The binder covers a mostly helical surface of a Paenibacillaceae transposase/invertase (TIGR01784 family), where a hydrophobic strip runs between charged side chains. All structures and binding outcomes here are computed, not measured.

Target sequence: MALEKVLDDIEREGELRGRLEGKIEGKLEGKIEGEMEGELKGKEQVAMRMIEEQLDADLISRVTGFSLDKIDQLRARGNVETE

Starting binder: NNLENLSEEEQELIRIMRIVFRIILEVMSENPDGHSMKEKADIMLNLFELLPDPKVQDLALDILEEEVKDDPEGREFVRFLREERKKNQ

Here is the predicted structure of the unmutated complex.
């Protein structure tokens, strides 16, 4: 019961955030990234979603292996495409 | 007993792990390229390194497995995670 409530809260919070920002960005970026290297693209998509969840950049770097410069590029790519 | 005995930092890391786990499943569902399971598992394994108590790691895996009990692809990913974690022990 407590676990189900925590799951529901996480889903609702992520869904709301993702719907507002990912509607345009996710569709466009998915198309462009789909034409690039598959393995690297998978990790980039995960990292981009972690950025959207506002996870700490040092954490993202540590778990994905991407440099902080790479993470900055991914963040900028997402922001520019929504403008 | 188990979740309530965790430190606040351990609970927060488990919350983060569940967020990343869900992201990975969504990416796998939207772009099913077969080679990405290992690299996505490595992301989860690197998160486990931040949670060094193996009992807490087991609890986190149990939570993830319950989350995907009705999802065959999710169950396979959790099984893959357990196997990869075993190799790193």
């Amino acid at each position: 019961m407590a676990l189900e409530k925590v799951l529901d809260d996480i889903e609702r919070e992520g869904e709301l955030r993702g719907r507002l920002e990912g509607k345009i960005e996710g569709k466009l970026e998915g198309k462009i990234e789909g034409e690039m290297e598959g393995e690297l693209k998978g990790k980039e998509q995960v990292a981009m979603r972690m950025i959207e969840e506002q996870l700490d950049a040092d954490l993202i770097s540590r778990v994905t292996g991407f440099s902080l410069d790479k993470i900055d590029q991914l963040r900028a790519r997402g922001n520019v495409e929504t403008e | 007993n188990n979740l309530e005995n965790l430190s606040e930092e351990e609970q927060e890391l488990i919350r983060i792990m569940r967020i990343v786990f869900r992201i990975i499943l969504e990416v796998m569902s939207e772009n099913p390229d077969g080679h990405s399971m290992k690299e996505k598992a490595d992301i989860m394994l690197n998160l486990f390194e931040l949670l060094p108590d193996p009992k807490v790691q087991d609890l986190a895996l149990d939570i993830l497995e319950e989350e995907v009990k009705d999802d065959p692809e999710g169950r396979e990913f959790v099984r893959f995670l357990r196997e990869e974690r075993k190799k790193n022990q």

The target's V46, M50, L55, L59 and V63 form the strip, bordered by E39, K43, Q45, R49 and E53. The binder lays its first two helices along it. Mutations always refer to the binder, and each variant is compared with the baseline, the best design so far.

## Variant 1

How, if at all, does predicted binding shift with K38G? It doesn't appreciably shift. Neither lysine nor glycine at this second-helix position keeps in touch with the target. The binder settles a little differently, but the baseline stays.

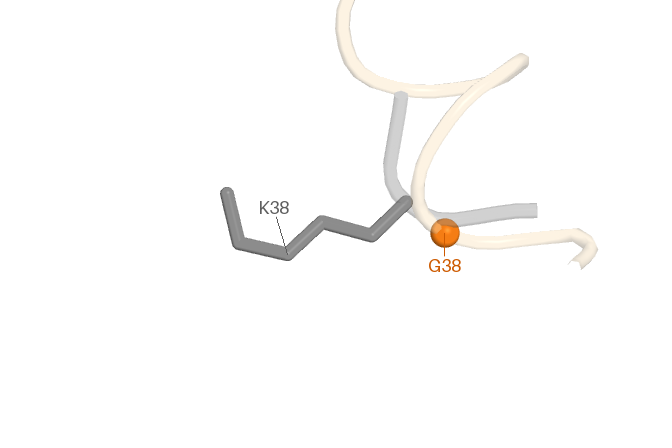
K38G, with no target residue near enough to draw; close-ups show old side chains in gray, new ones in orange and target residues in blue. These views use one predicted model apiece and draw its polar contacts as dashes; the text counts only contacts that most of the models share.

## Variant 2

Might the V20I, I24A, E30R, N46R variant be expected to bind more poorly? Yes, far more poorly, and it cannot be placed reliably on the target. In the baseline, V20 and I24 meet the target's M50 and V46, E30 forms a salt bridge with its R49, and N46 hydrogen-bonds to its V63 backbone. Alanine offers less hydrophobic surface, and arginine at 30 could repel R49, but no single mutation can be blamed.

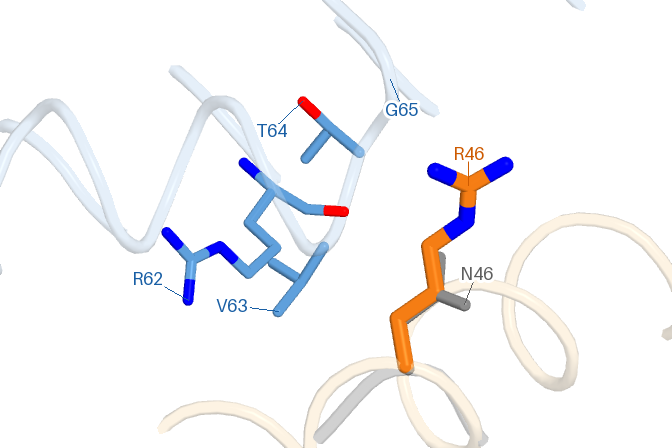
N46R laid onto the baseline pose, with target R62, V63, T64 and G65.

## Variant 3

What's the predicted binding verdict on I23R with L50V? Strongly unfavorable, with no dependable binding arrangement. The first helix's I23 nestles among the target's V46, R49 and M50, whereas L50 only grazes its L59 and R62. A positive charge in that greasy spot, beside another arginine, is the likelier problem, though it is not tested alone.

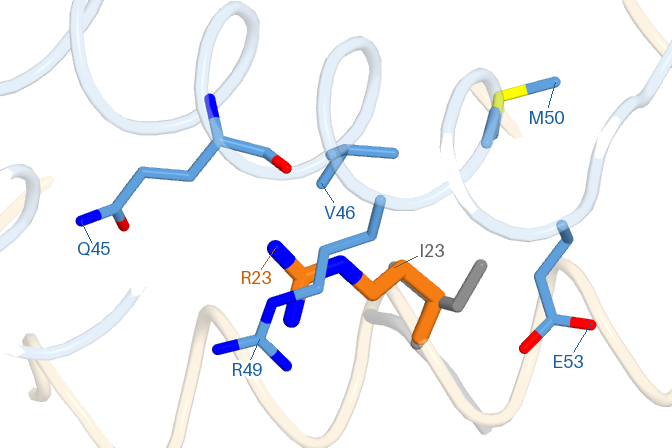
I23R laid onto the baseline pose, with target Q45, V46, R49, M50 and E53.

## Variant 4

Does L50M with I63A cost any predicted binding? No, binding holds. As the binder repositions, flexible M50 rests more fully against the target's L59, while the third helix loses I63's faint touch on target L3. These changes may be minor or may cancel, and neither is kept.

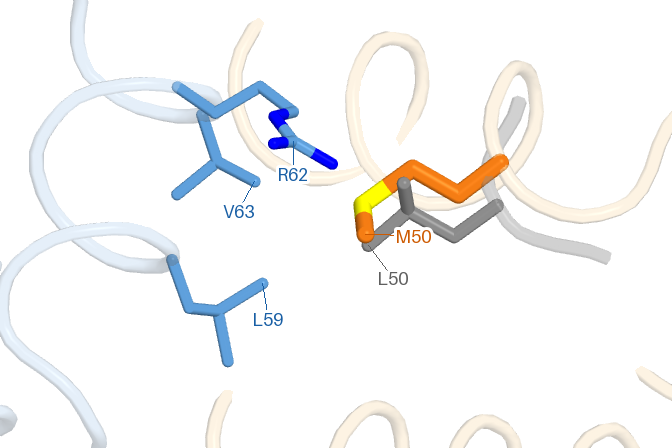
L50M with target L59, R62 and V63.

## Variant 5

Would R18K be a stronger or a weaker candidate for binding? Neither; it is predicted to be equivalent. In the first helix, R18 just brushes the target's V6 and I10. Lysine keeps the charge but loses that touch as the binder resettles, suggesting the contact matters little.

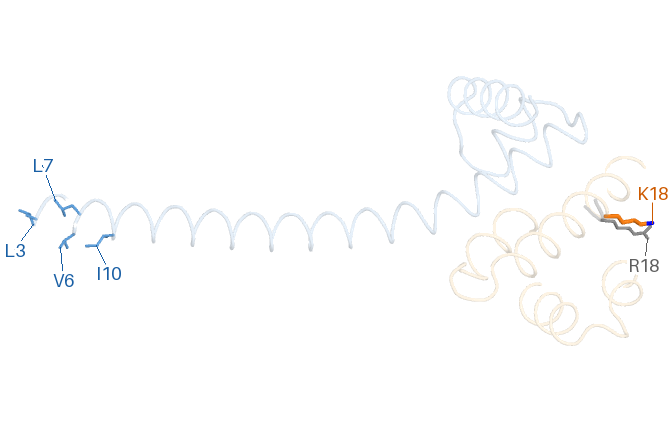
R18K with target L3, V6, L7 and I10.

## Variant 6

How does predicted binding shift with I24M and E30F? It shifts sharply downward, leaving no trustworthy model of the complex. Methionine replaces the branched side chain beside target V46, and phenylalanine cannot reproduce E30's salt bridge with target R49. Variant 2 also alters both positions, so either or both may be sensitive.

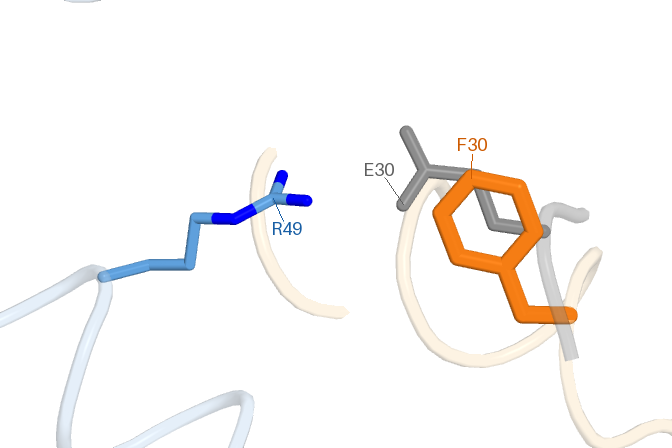
E30F laid onto the baseline pose, with target R49.

## Variant 7

Might the I16S, R18K variant be expected to bind more poorly? Yes, poorer binding is expected. The first helix's I16 lies against the target's L55 and L59, which small, polar serine hardly reaches. The binder moves, its I19 picking up L55 and its I43 leaving target T64. K18 again makes no lasting contact, and since R18K alone is neutral, lost hydrophobic cover at 16 is the probable cause.

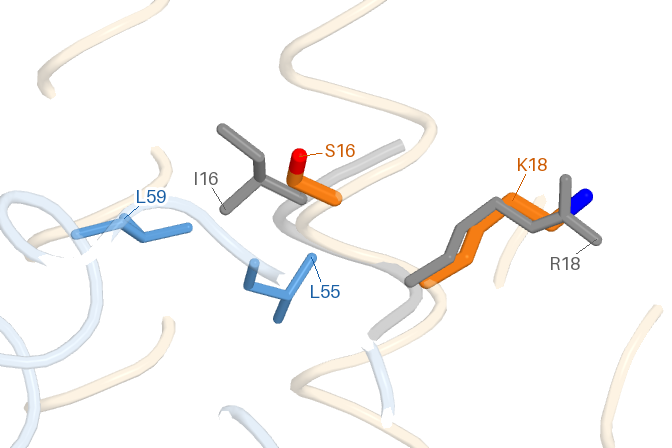
I16S and R18K, with the old binder laid onto the new pose and target L55 and L59 drawn.

## Variant 8

What's the predicted binding verdict on S36H with E39A? Favorable: stronger binding. The binder's E39, in the second helix, sits close to the target's own E39, like charge against like. Alanine removes that charge while still touching target K43. In the preceding loop, where serine had no regular partner, H36 meets target G38 and E39 and hydrogen-bonds to the latter's backbone.

The binder also reseats itself. Relieved repulsion and added contact could both contribute, and this pair becomes the baseline.

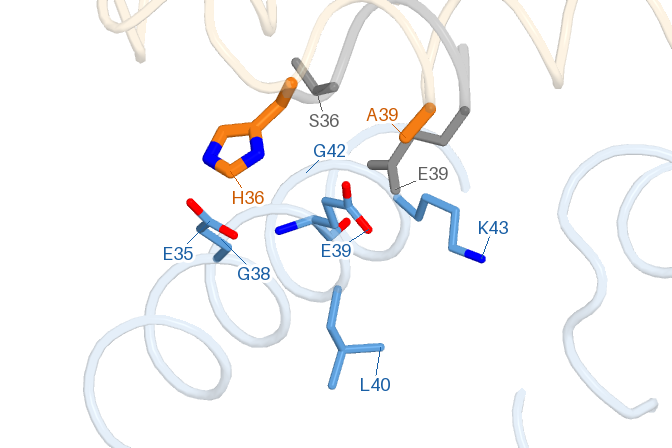
S36H and E39A with target E35, G38, E39, L40, G42 and K43.

## Variant 9

Does E26W with L50M cost any predicted binding? Yes, a great deal. Tryptophan only skims the target's R49, where E26 formed a salt bridge, and the binder's E30 loses its bridge to R49 too. M50 keeps leucine's contact with target R62 and adds L59. Because L50M is tolerated in variant 4, the undoing of the charge pairs looks the better explanation.

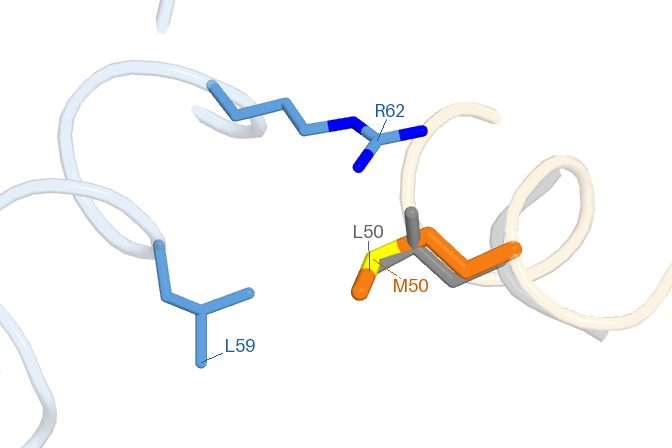
L50M with target L59 and R62.

## Variant 10

Would V20Y, V27L, I43L and L50A together make a stronger or a weaker candidate? Much weaker, by prediction, with no credible fit to the target. In the baseline, V20 meets target M50, V27 meets Q45 and V46, I43 spans V46, V63 and T64, and L50 leans on R62. Bulky tyrosine might crowd M50, or the changed shapes might disturb the fit collectively; their effects cannot be separated here.

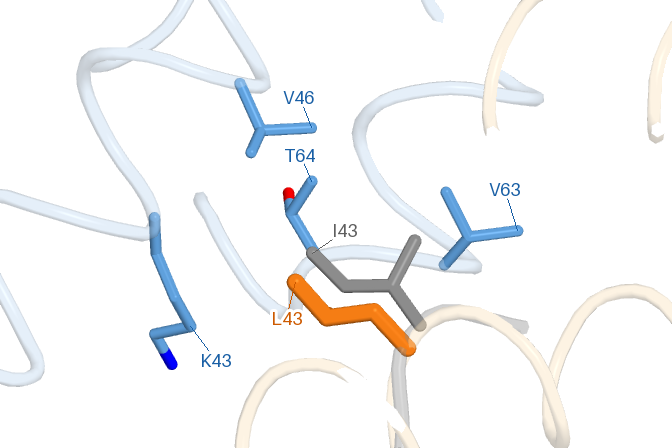
I43L laid onto the baseline pose, with target K43, V46, V63 and T64.

## Variant 11

How does predicted binding shift with S7T? It stays about level. This loop position lies off the interface with either small hydroxyl side chain. The binder's H36 loses its hydrogen bond to the target's E39 backbone, which hints that this particular bond is dispensable. The baseline stands.

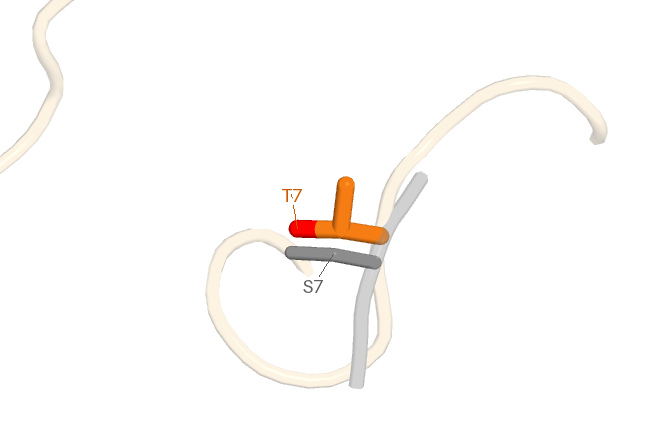
S7T, with no target residue near enough to draw.

## Variant 12

Might the I16M, I19E, I24F, E30K variant be expected to bind more poorly? Yes, by a wide margin, and its placement is uncertain. Glutamate replaces an isoleucine touching the target's acidic E53, while lysine replaces a partner of its basic R49, so both could be repelled. The side chains facing target L55, L59 and V46 change shape too, leaving the cause unresolved.

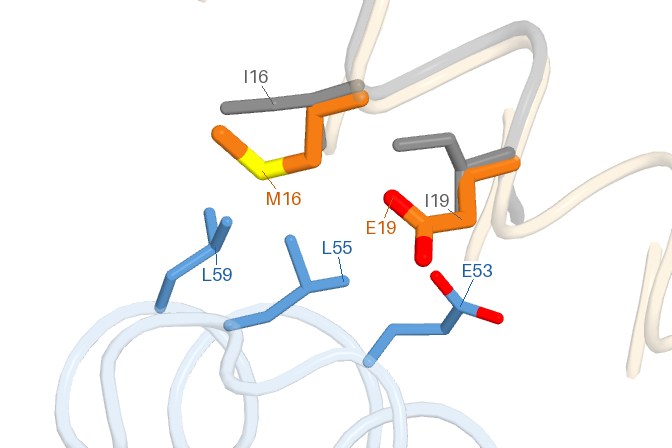
I16M and I19E laid onto the baseline pose, with target E53, L55 and L59.

## Variant 13

What's the predicted binding verdict on V27L? Indifferent: no real change. The longer first-helix side chain keeps target Q45 and V46 and reaches R49. Elsewhere, the binder's I43 gains target K43 while its L50 leaves R62. Leucine is not kept here, but it evidently fits, making it an unlikely sole cause of variant 10's decline.

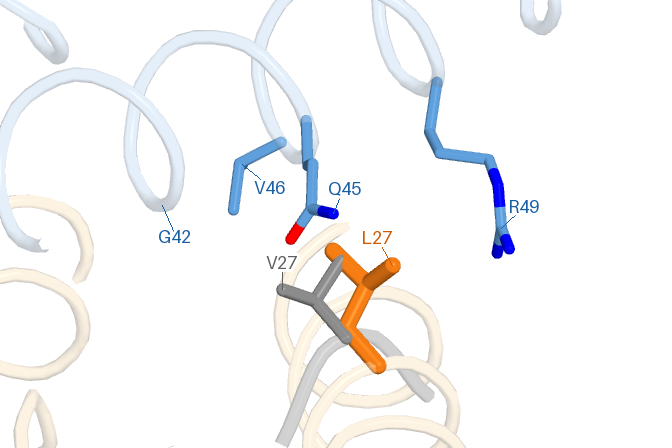
V27L with target G42, Q45, V46 and R49.

## Variant 14

Does I14V cost any predicted binding? No, binding holds and the baseline is unchanged. Although it belongs to the first helix, position 14 does not engage the target with either side chain, so trimming one carbon removes no contact.

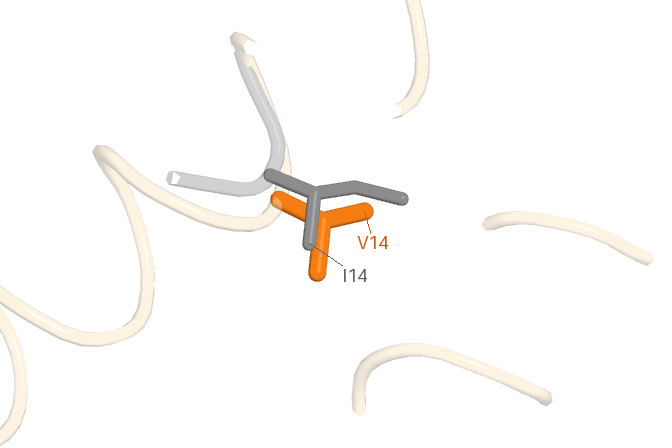
I14V, with no target residue near enough to draw.

## Variant 15

Would K40Y be a stronger or a weaker candidate? Stronger, the prediction says. On the second helix, lysine scarcely reaches the target's G42, whereas tyrosine lies against both G42 and V46. Glycine has no side chain, leaving room for a flat ring to approach the helix, which plausibly extends the hydrophobic contact. This single mutation earns the credit and joins the baseline.

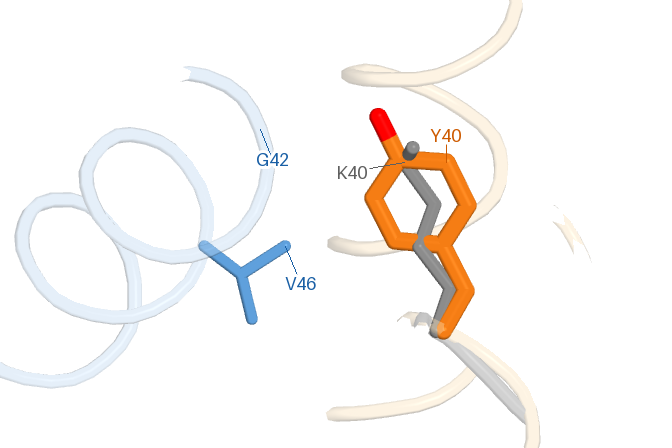
K40Y with target G42 and V46.

## Variant 16

How does predicted binding shift with G34E and D70N? It hardly moves. Both are loop positions, and neither holds a target contact before or after. The new glutamate finds no stable partner in this variant, and the pair is set aside.

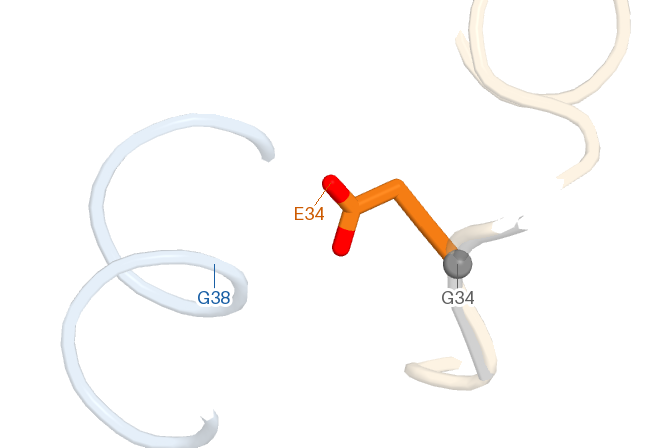
G34E with target G38.

## Variant 17

Might the M17A, V27L, G34E, F48L variant be expected to bind more poorly? No; it should bind better. E34 now forms a salt bridge with the target's K41. L27 keeps target Q45 and V46 but lacks the G42 contact valine has in this baseline. Positions 17 and 48 remain off the interface.

Nearby, the binder's H36 exchanges target E39 for G42, its A39 also reaches G42, and its D42 pairs with target K43, while its N31 loses a hydrogen bond to Q45. The new salt bridges may help, but V27L and G34E each appear in an earlier neutral variant. Perhaps M17A and F48L adjust how the helices sit, though nothing isolates that. All four are carried forward.

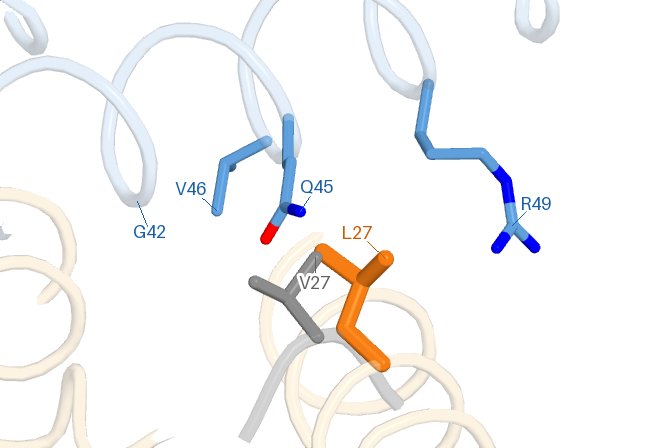
V27L with target G42, Q45, V46 and R49.

## What the target wants

The best design comes from variant 17 and carries M17A, V27L, G34E, S36H, E39A, K40Y and F48L. It is predicted to bind far better than the start, with a confidently modelled interface.

Final binder: NNLENLSEEEQELIRIARIVFRIILELMSENPDEHHMKAYADIMLNLLELLPDPKVQDLALDILEEEVKDDPEGREFVRFLREERKKNQ

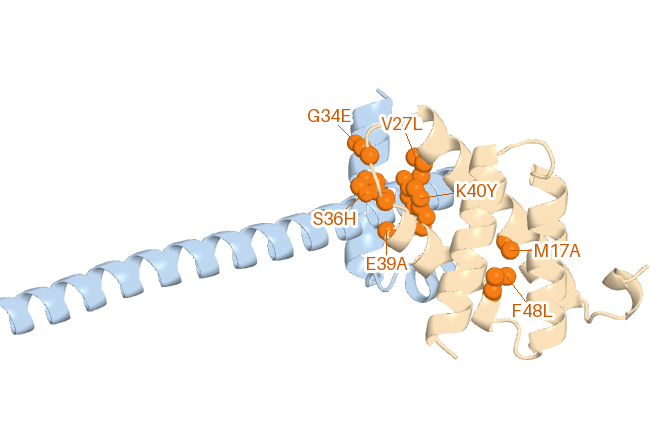
The final complex, with the target in pale blue, the binder in pale orange and side chains that differ from the start as orange spheres.

The predictions favor aliphatic side chains along the hydrophobic strip. The binder's I16 covers target L55 and L59, its V20 and I23 meet M50, and its I23, L27 and I43 gather around V46. Its I43, N46 and L47 hold target V63, with N46 bonding to the backbone. Position 27 accepts valine or leucine, and an aromatic tyrosine at 40 suits the open surface by target G42.

Around the strip, they favor complementary charge: binder glutamates at 26 and 30 for target R49 and, less certainly, acids at 34 and 42 for K41 and K43. Near the target's G38 and E39, histidine at 36 and a small, uncharged residue at 39 are favored together.

They argue against a small polar residue at 16, a positive charge at 23, an acid at 19 or 39 facing the target's glutamates, and giving up either partner of R49. Position 24 also deserves caution, although its contact with target V46 fades in the final design. These warnings all come from combined mutations, so they are less certain than the predicted benefit of tyrosine at 40.